The target was a DUF1285 domain-containing protein from Mycobacteriaceae.

Target sequence: MPRTLSAAEIDELFATARQWRSRVLVRAMEVEHDTNWTTERGDILHANAGDWWVIDGDNRWSVAGSIFRETYQRIRGNQFRKTATVSAVPMSEAFTVRTLEGVASGGPGDWLVRNASGECWPVTGPEFERRYVQI

Starting antibody Fv, numbered sequentially along each chain: VH: QVQLQQPGAELVKPGASVKMSCKASGYSFIDYPWTWVKQRPGQGLEWIGDIYPLADLINYNEKFKSKATLTVDTSSSTAYMQLRSLTSEDSAVYYCARDYYIPSENDNFILYWGQGTSVTVSS VL: DIVLTQSPVSLAVSLGQRATISCRASESLGPFLSRYMYWYQQKPGQAPKLLIYRVSRLQSGIPARFSGSGSRTDFTLTIHPVEADDVATYYCQQDLDDTTTFGGGTKLEIK

Folding the sequences together gives this model.
Amino acid sequence: MPRTLSAAEIDELFATARQWRSRVLVRAMEVEHDTNWTTERGDILHANAGDWWVIDGDNRWSVAGSIFRETYQRIRGNQFRKTATVSAVPMSEAFTVRTLEGVASGGPGDWLVRNASGECWPVTGPEFERRYVQI
Amino acid sequence: QVQLQQPGAELVKPGASVKMSCKASGYSFIDYPWTWVKQRPGQGLEWIGDIYPLADLINYNEKFKSKATLTVDTSSSTAYMQLRSLTSEDSAVYYCARDYYIPSENDNFILYWGQGTSVTVSS
Amino acid sequence: DIVLTQSPVSLAVSLGQRATISCRASESLGPFLSRYMYWYQQKPGQAPKLLIYRVSRLQSGIPARFSGSGSRTDFTLTIHPVEADDVATYYCQQDLDDTTTFGGGTKLEIK
Repeated sequence: MPRTLSAAEIDELFATARQWRSRVLVRAMEVEHDTNWTTERGDILHANAGDWWVIDGDNRWSVAGSIFRETYQRIRGNQFRKTATVSAVPMSEAFTVRTLEGVASGGPGDWLVRNASGECWPVTGPEFERRYVQI
Repeated sequence: QVQLQQPGAELVKPGASVKMSCKASGYSFIDYPWTWVKQRPGQGLEWIGDIYPLADLINYNEKFKSKATLTVDTSSSTAYMQLRSLTSEDSAVYYCARDYYIPSENDNFILYWGQGTSVTVSS
Repeated sequence: DIVLTQSPVSLAVSLGQRATISCRASESLGPFLSRYMYWYQQKPGQAPKLLIYRVSRLQSGIPARFSGSGSRTDFTLTIHPVEADDVATYYCQQDLDDTTTFGGGTKLEIK
């Protein structure tokens, strides 16, 4: 199992990171009950009641409630746009990172993404390129 | 100060098409939907669809998918709706509307309405 | 599809009295979407005008005698006291995932 990135390693990775913005609309809805969910790479993560499901095509992930309210703007119905920018770095090797939802894994070609609060998560290469554009 | 300008009336023949405009002024933010609503004489409001220029996304009421086509010209702040294969059932007032966003509420709702275009379909 | 059913279809109310207009959704959209309920006033020959957003929030410039309440599937617009200027048709509206629906309307008249 790849090593979990430390806070110091994360800060070093992001020292020269560039900023990115979302270019997609997503659907989102509140998590009603505490529950687990599984990432594309098989990680089991946890969503609490009051968190938010974010749905983009066949992909679904959870976002902590306070983070969601600060980073997503409602457009109409349950359609939202992520308005907060992120820092992101491409990763050449496998890694794991602690998120609010649990420990998530990434592989070569994935991106490590960080919000303004300092929380990080992995995004696969194809999904990152589809969701984000560099500022 | 926000104004949505629509043509007042269109008289058209059955089977024809009509394309109507909605020009926005005093409000230049393009990130929010342009909404179209139908109202037949003496009847209620019926949502036709909306168009989101930034996301290049159009949503239709299924009832209107084969009837209406929505487009927008962002350089002129003008939205368009084309209605095709007109019948007497299409005689109505057609409103365009635009949303306003309240950041403190994270709510986006229809606030600005045009005066409507009255379409009359007669032979 | 969600259907919004308003009742009554019309009502006549004396000046100074209370008017109560009901809007019922055919099913709940869950705790999030059901919070996005709106009320509009439409006078003859005019475009609709927003009165209430998010169930109970009064739009700027709208008199405090208008109020909204409700949750899940049952929502209410209340006008108290009713004034002559309130003669109009009133519509509720809810958003769905990627669509929007209006209620059938309620006409308010003065007795």

All structures and binding changes described here were predicted computationally, and none was measured at the bench.

In the first trial, the predicted effect of heavy-chain A55F on binding was neutral. This CDR-H2 alanine had rested on target L25, and phenylalanine extended that contact to R23 and R81. Meanwhile heavy-chain P33 and Y52 lost their packing against target I75 and L25, respectively, perhaps cancelling the gain. The starting design remained the running best.

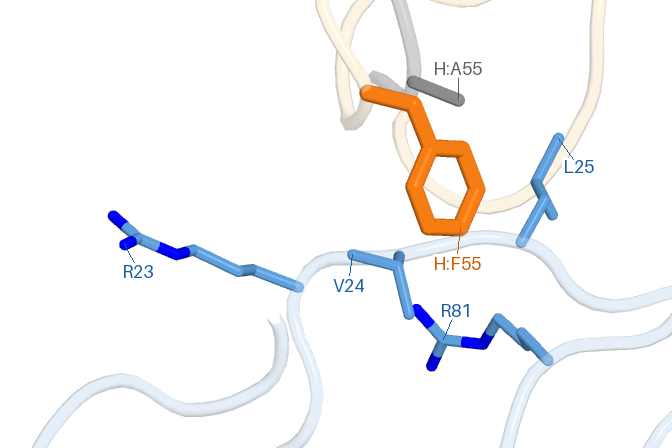
Heavy-chain A55F near target R23, L25 and R81, with the old side chain gray, the new one orange and the target's residues blue. Dashes in these pictures mark polar contacts in a single prediction; only those that persist from model to model count as bonds in the text.

Under light-chain R35N and L96V together, modelled binding was preserved. R35 in CDR-L1 had only grazed target E30, and asparagine found no steady partner. In CDR-L3, valine kept a faint contact with target G77 but not N78. Both positions were peripheral, and neither change was kept.

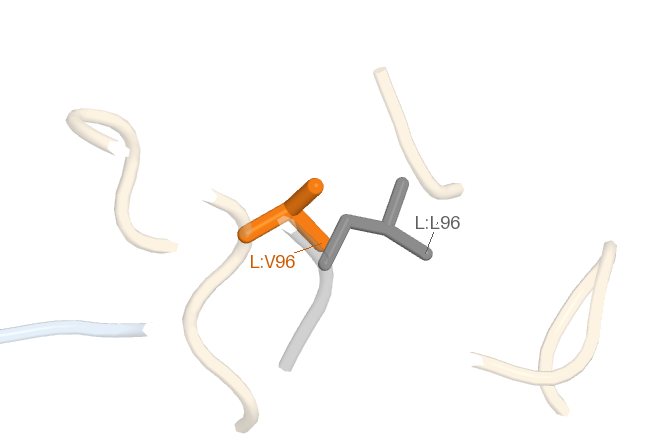
Light-chain L96V, with no target residue near enough to be drawn.

Per the model, light-chain F32R probably did not alter affinity. The CDR-L1 phenylalanine had lain against target W52 and F80, whereas arginine leaned on E30. Hydrogen bonds to target R74 appeared elsewhere as packing on I75 fell away. The aromatic contact seemed dispensable, but the running best stood.

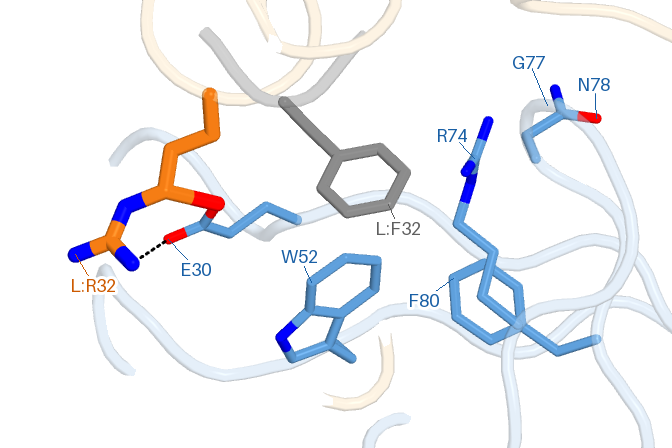
Light-chain F32R with target E30, W52 and F80.

Applied to this binder, heavy-chain N106R was predicted to be beneficial. The CDR-H3 asparagine had hydrogen-bonded to the backbone of target Y72 and R74. Arginine still bonded to both, the latter through its own backbone, and also reached the R69 backbone and T83. That longer reach plausibly helped in this pose, and the variant became the running best.

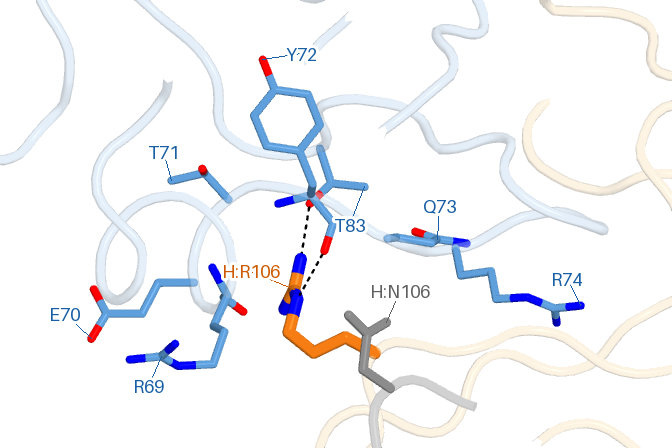
Heavy-chain N106R with target R69, Y72, R74 and T83.

Light-chain L96V, now on its own, probably impaired recognition of the target, according to the model. Leucine had brushed target R76 and G77, and valine held no steady contact. Such marginal contacts hardly explained the result, although neighboring light-chain D95 did lose its hydrogen bond to the G77 backbone. The change was discarded.

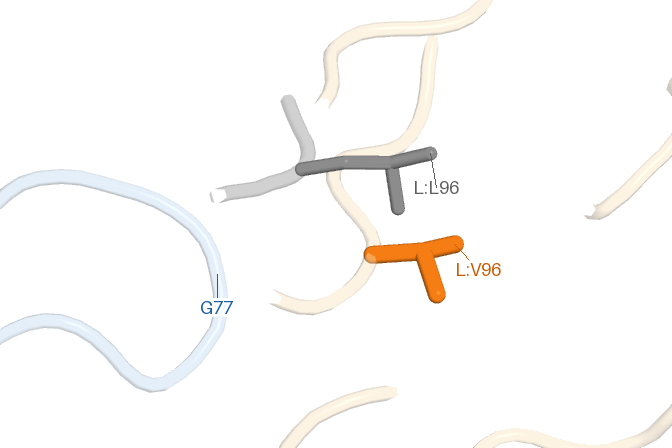
Light-chain L96V beside target G77.

The computed effect of heavy-chain D50N on binding was severely detrimental. D50 in CDR-H2 had formed a salt bridge with target R76. Asparagine has nearly the same shape without the charge, which suggested that charge pairing mattered in these surroundings. The model could not place this variant with confidence, so its contacts were unknown, and D50 stayed.

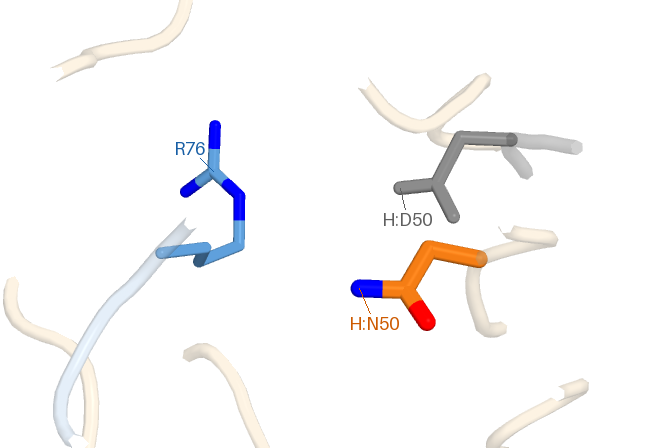
Heavy-chain D50N beside target R76.

With heavy-chain R106N and light-chain D97T combined, predicted binding was impaired. Position 106 retained only a hydrogen bond to the backbone of target R74. In CDR-L3, D97 had paired with target R27, bonded to the N78 backbone and lain against Q79, while threonine merely skimmed residues 76 to 79. Either loss could have been responsible, and the pair was dropped.

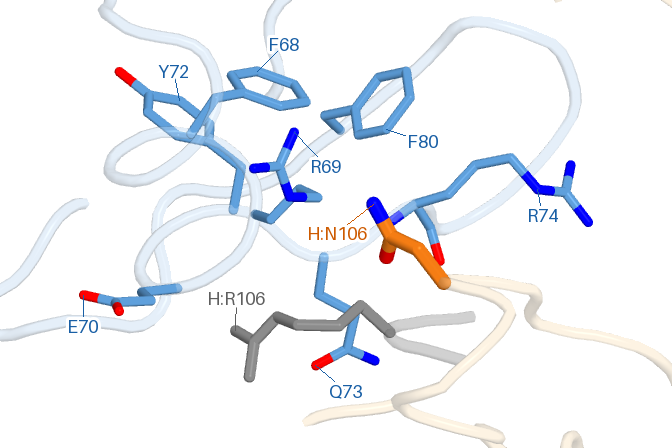
Heavy-chain R106N with target R69, Y72 and R74.

Per the model, heavy-chain Y101S probably left affinity unchanged. The CDR-H3 tyrosine had packed against target Q73, and serine hydrogen-bonded to it instead. An amide side chain can accept either kind of partner, which may explain the even exchange. The running best kept its tyrosine.

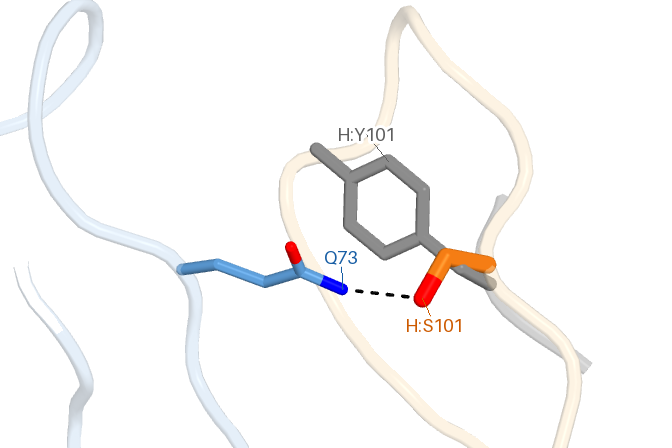
Heavy-chain Y101S beside target Q73.

In this binder, light-chain D98G was predicted to be detrimental. The CDR-L3 aspartate had no stable target contact, and glycine came only loosely against target residues 76 to 79. Farther off, heavy-chain N108 lost its backbone pairing with target R74. Glycine may have loosened the loop, though the direct contacts offered no explanation, and D98 was retained.

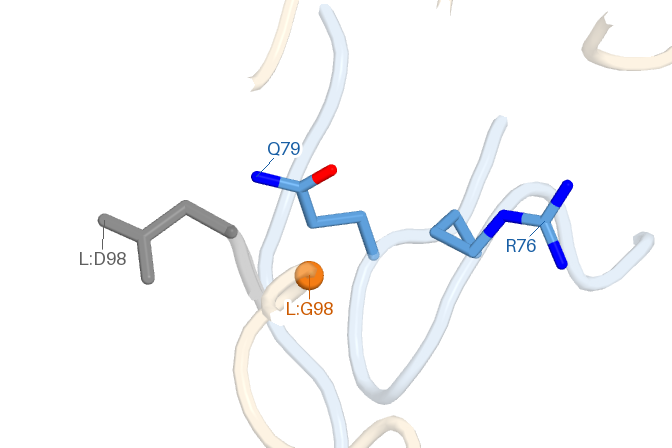
Light-chain D98G near target R76 and Q79, with the old binder overlaid on the new pose.

The model indicated that heavy-chain L57S probably enhanced recognition of the target. The CDR-H2 leucine had packed on target L25. Serine scarcely reached it, but heavy-chain A55 now settled against L25. Removing bulk may have let the loop seat more comfortably, and this became the running best.

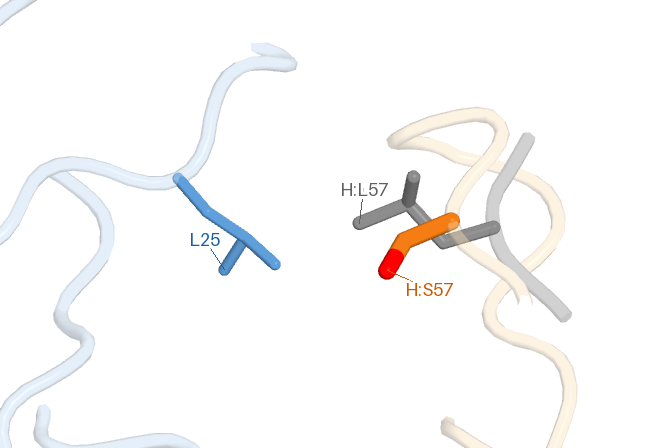
Heavy-chain L57S beside target L25.

The predicted effect of heavy-chain P33V and R106N together was favorable. Proline in CDR-H1 had by then only grazed target I75, whereas valine packed against R76. Position 106 gave up its contacts with target R69 and E70 and bonded to the Y72 and R74 backbone, as at the start.

The pose also shifted. Heavy-chain S57 now hydrogen-bonded to target R76 through both side chain and backbone, the light-chain D95 backbone engaged R74, and light-chain F32 left W52 and F80. A closer fit around R76 was a plausible cause, but neither change could be credited alone. Both entered the running best.

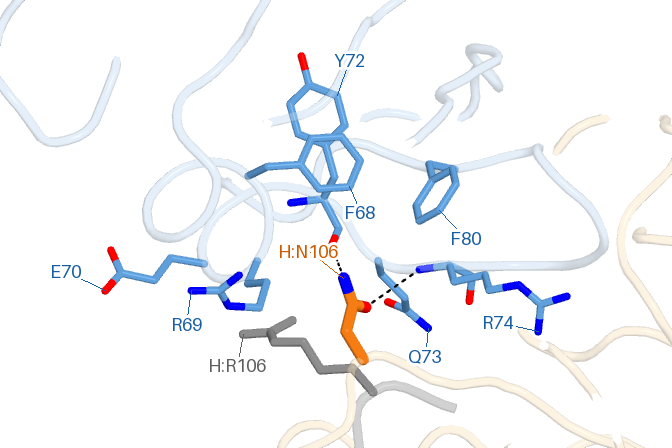
Heavy-chain R106N with target R69, E70, Y72 and R74.

Under heavy-chain L54D, modelled binding was greatly impaired. This CDR-H2 leucine had nestled among target R21, R23, R81 and V133, its backbone bonded to R23. Aspartate made salt bridges with R21 and R81 but gave up that packing, and heavy-chain D31 lost its own bridge to R21. Arginines have long aliphatic stems, and this site apparently preferred a nonpolar group against them to a countercharge. Leucine stayed.

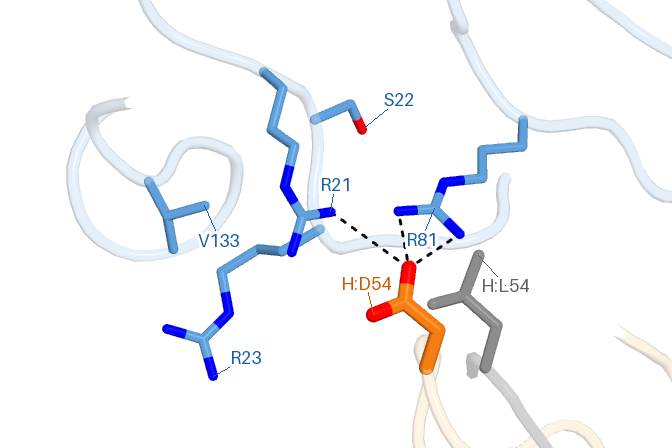
Heavy-chain L54D among target R21, R23, R81 and V133.

Per the model, light-chain L33G probably made no difference to affinity. The CDR-L1 leucine had rested against target E30, which glycine hardly touched. A leucine beside a charged glutamate presumably contributed little. The running best was unchanged.

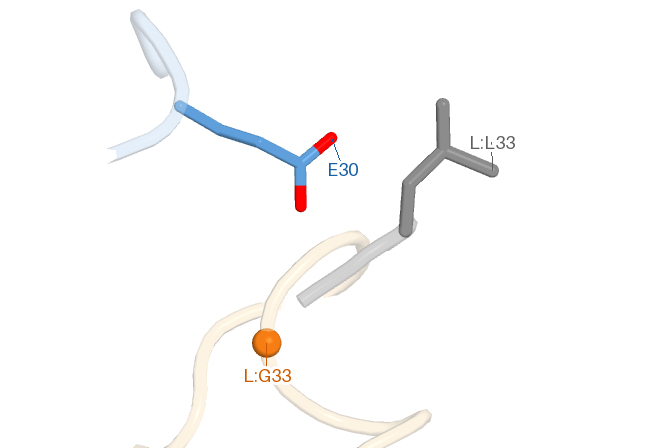
Light-chain L33G near target E30, with the old binder overlaid on the new pose.

Applied together, heavy-chain D31P and L54I were predicted to be detrimental. Proline in CDR-H1 forfeited the salt bridge to target R21 and found no replacement. Isoleucine still packed on R21 and R81 but lost R23 and V133, so its different branching may have fitted less well. The costs could not be separated, and neither change was kept.

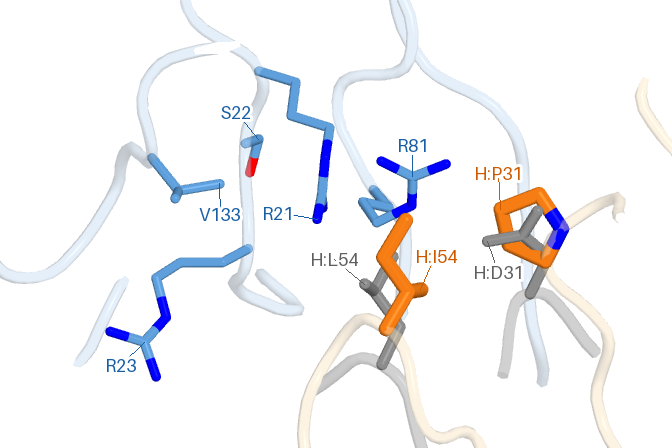
Heavy-chain L54I and D31P with target R21, R23, R81 and V133.

By the model's estimate, light-chain Y36H probably left recognition intact. The CDR-L1 tyrosine had packed on target R74, and histidine did likewise while adding a hydrogen bond. Either flat ring seemed to suit the arginine, and the running best retained tyrosine.

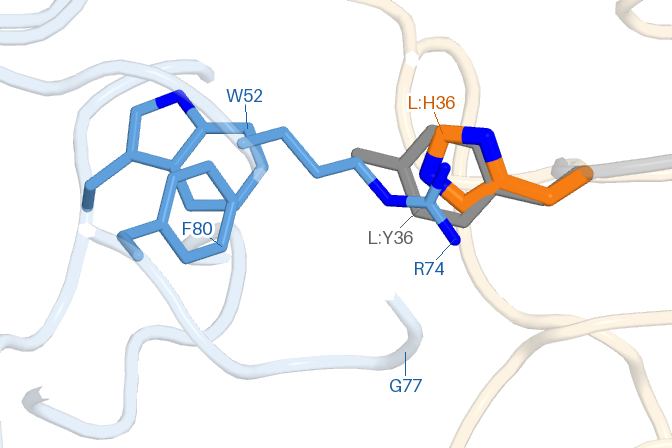
Light-chain Y36H with target W52, R74 and F80.

The computed effect of heavy-chain D50G and D99F together was neutral. Glycine abandoned the salt bridge and packing with target R76. In CDR-H3, D99 had only brushed target I75, whereas phenylalanine packed on R76. Heavy-chain V33 and S57 lost hold of R76, and light-chain F32 found target E30, A49 and G50. Given the result with D50N, the ring may have compensated, perhaps through a cation–π interaction in space freed by glycine. The pair was not adopted.

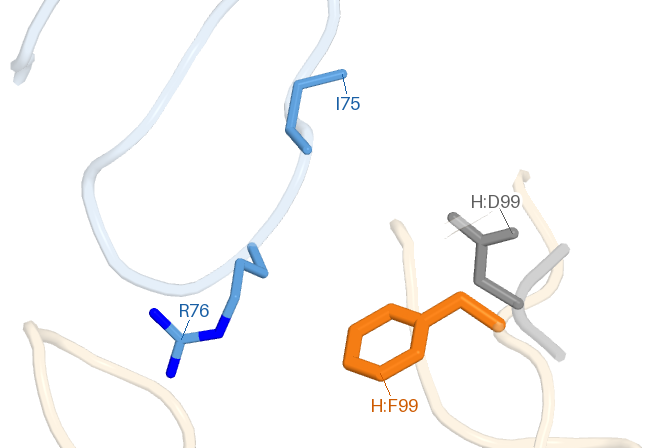
Heavy-chain D99F beside target I75 and R76.

Under heavy-chain A55L, predicted binding was impaired. Like phenylalanine earlier, leucine extended alanine's contact with target L25 to R23 and R81. However, heavy-chain L54 lost its hold on target R23, and heavy-chain D31 its salt bridge to R21. Extra bulk here seemed to displace neighboring contacts, at a net cost in this pose, so alanine stayed.

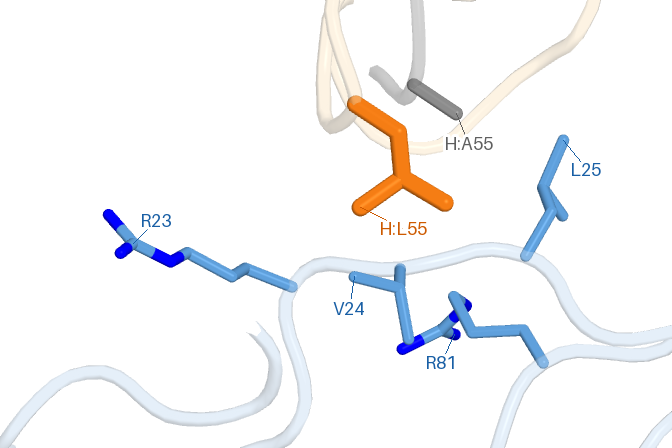
Heavy-chain A55L with target R23, L25 and R81.

The best design overall carried heavy-chain P33V and L57S, with position 106 back at asparagine. It had a confidently modelled interface and was predicted to bind far better than the start.

Final sequence: VH: QVQLQQPGAELVKPGASVKMSCKASGYSFIDYVWTWVKQRPGQGLEWIGDIYPLADSINYNEKFKSKATLTVDTSSSTAYMQLRSLTSEDSAVYYCARDYYIPSENDNFILYWGQGTSVTVSS VL: DIVLTQSPVSLAVSLGQRATISCRASESLGPFLSRYMYWYQQKPGQAPKLLIYRVSRLQSGIPARFSGSGSRTDFTLTIHPVEADDVATYYCQQDLDDTTTFGGGTKLEIK

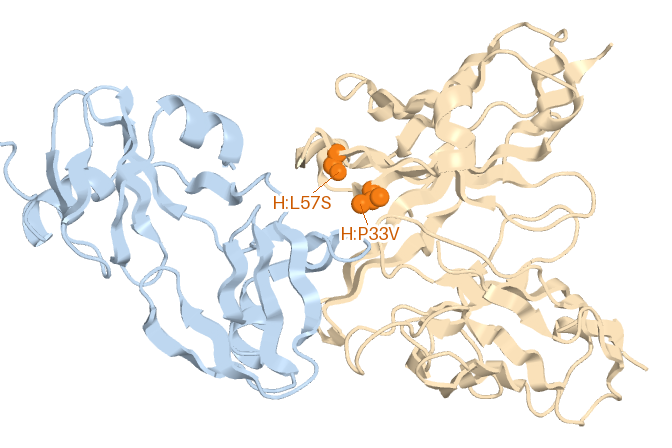
The final complex, with the target pale blue, the binder pale orange and side chains differing from the start shown as orange spheres.

The predictions favored a binder built around the target's arginines. Target R76 was held by an acid at heavy-chain 50, a compact nonpolar side chain at heavy-chain 33 and a small hydroxyl-bearing one at heavy-chain 57, though a rearrangement with an aromatic ring did about as well. Target R74 paired with heavy-chain D107 and light-chain D95, hydrogen-bonded to light-chain Y38 and accepted either ring tried at light-chain 36. Polar residues at heavy-chain 106 and 108 engaged the nearby target backbone.

The patch of target R21, R23, R81 and V133 favored leucine at heavy-chain 54, with flanking acids at heavy-chain 31 and 56, while heavy-chain Y52 and a small residue at 55 covered target L25. Light-chain D98 paired with target R27. Light-chain 32 and 33 and heavy-chain 101 tolerated the changes tried. The predictions argued against putting an acid at heavy-chain 54, simply neutralizing heavy-chain D50, enlarging heavy-chain 55, or trimming CDR-L3 residues merely because they seemed to touch little.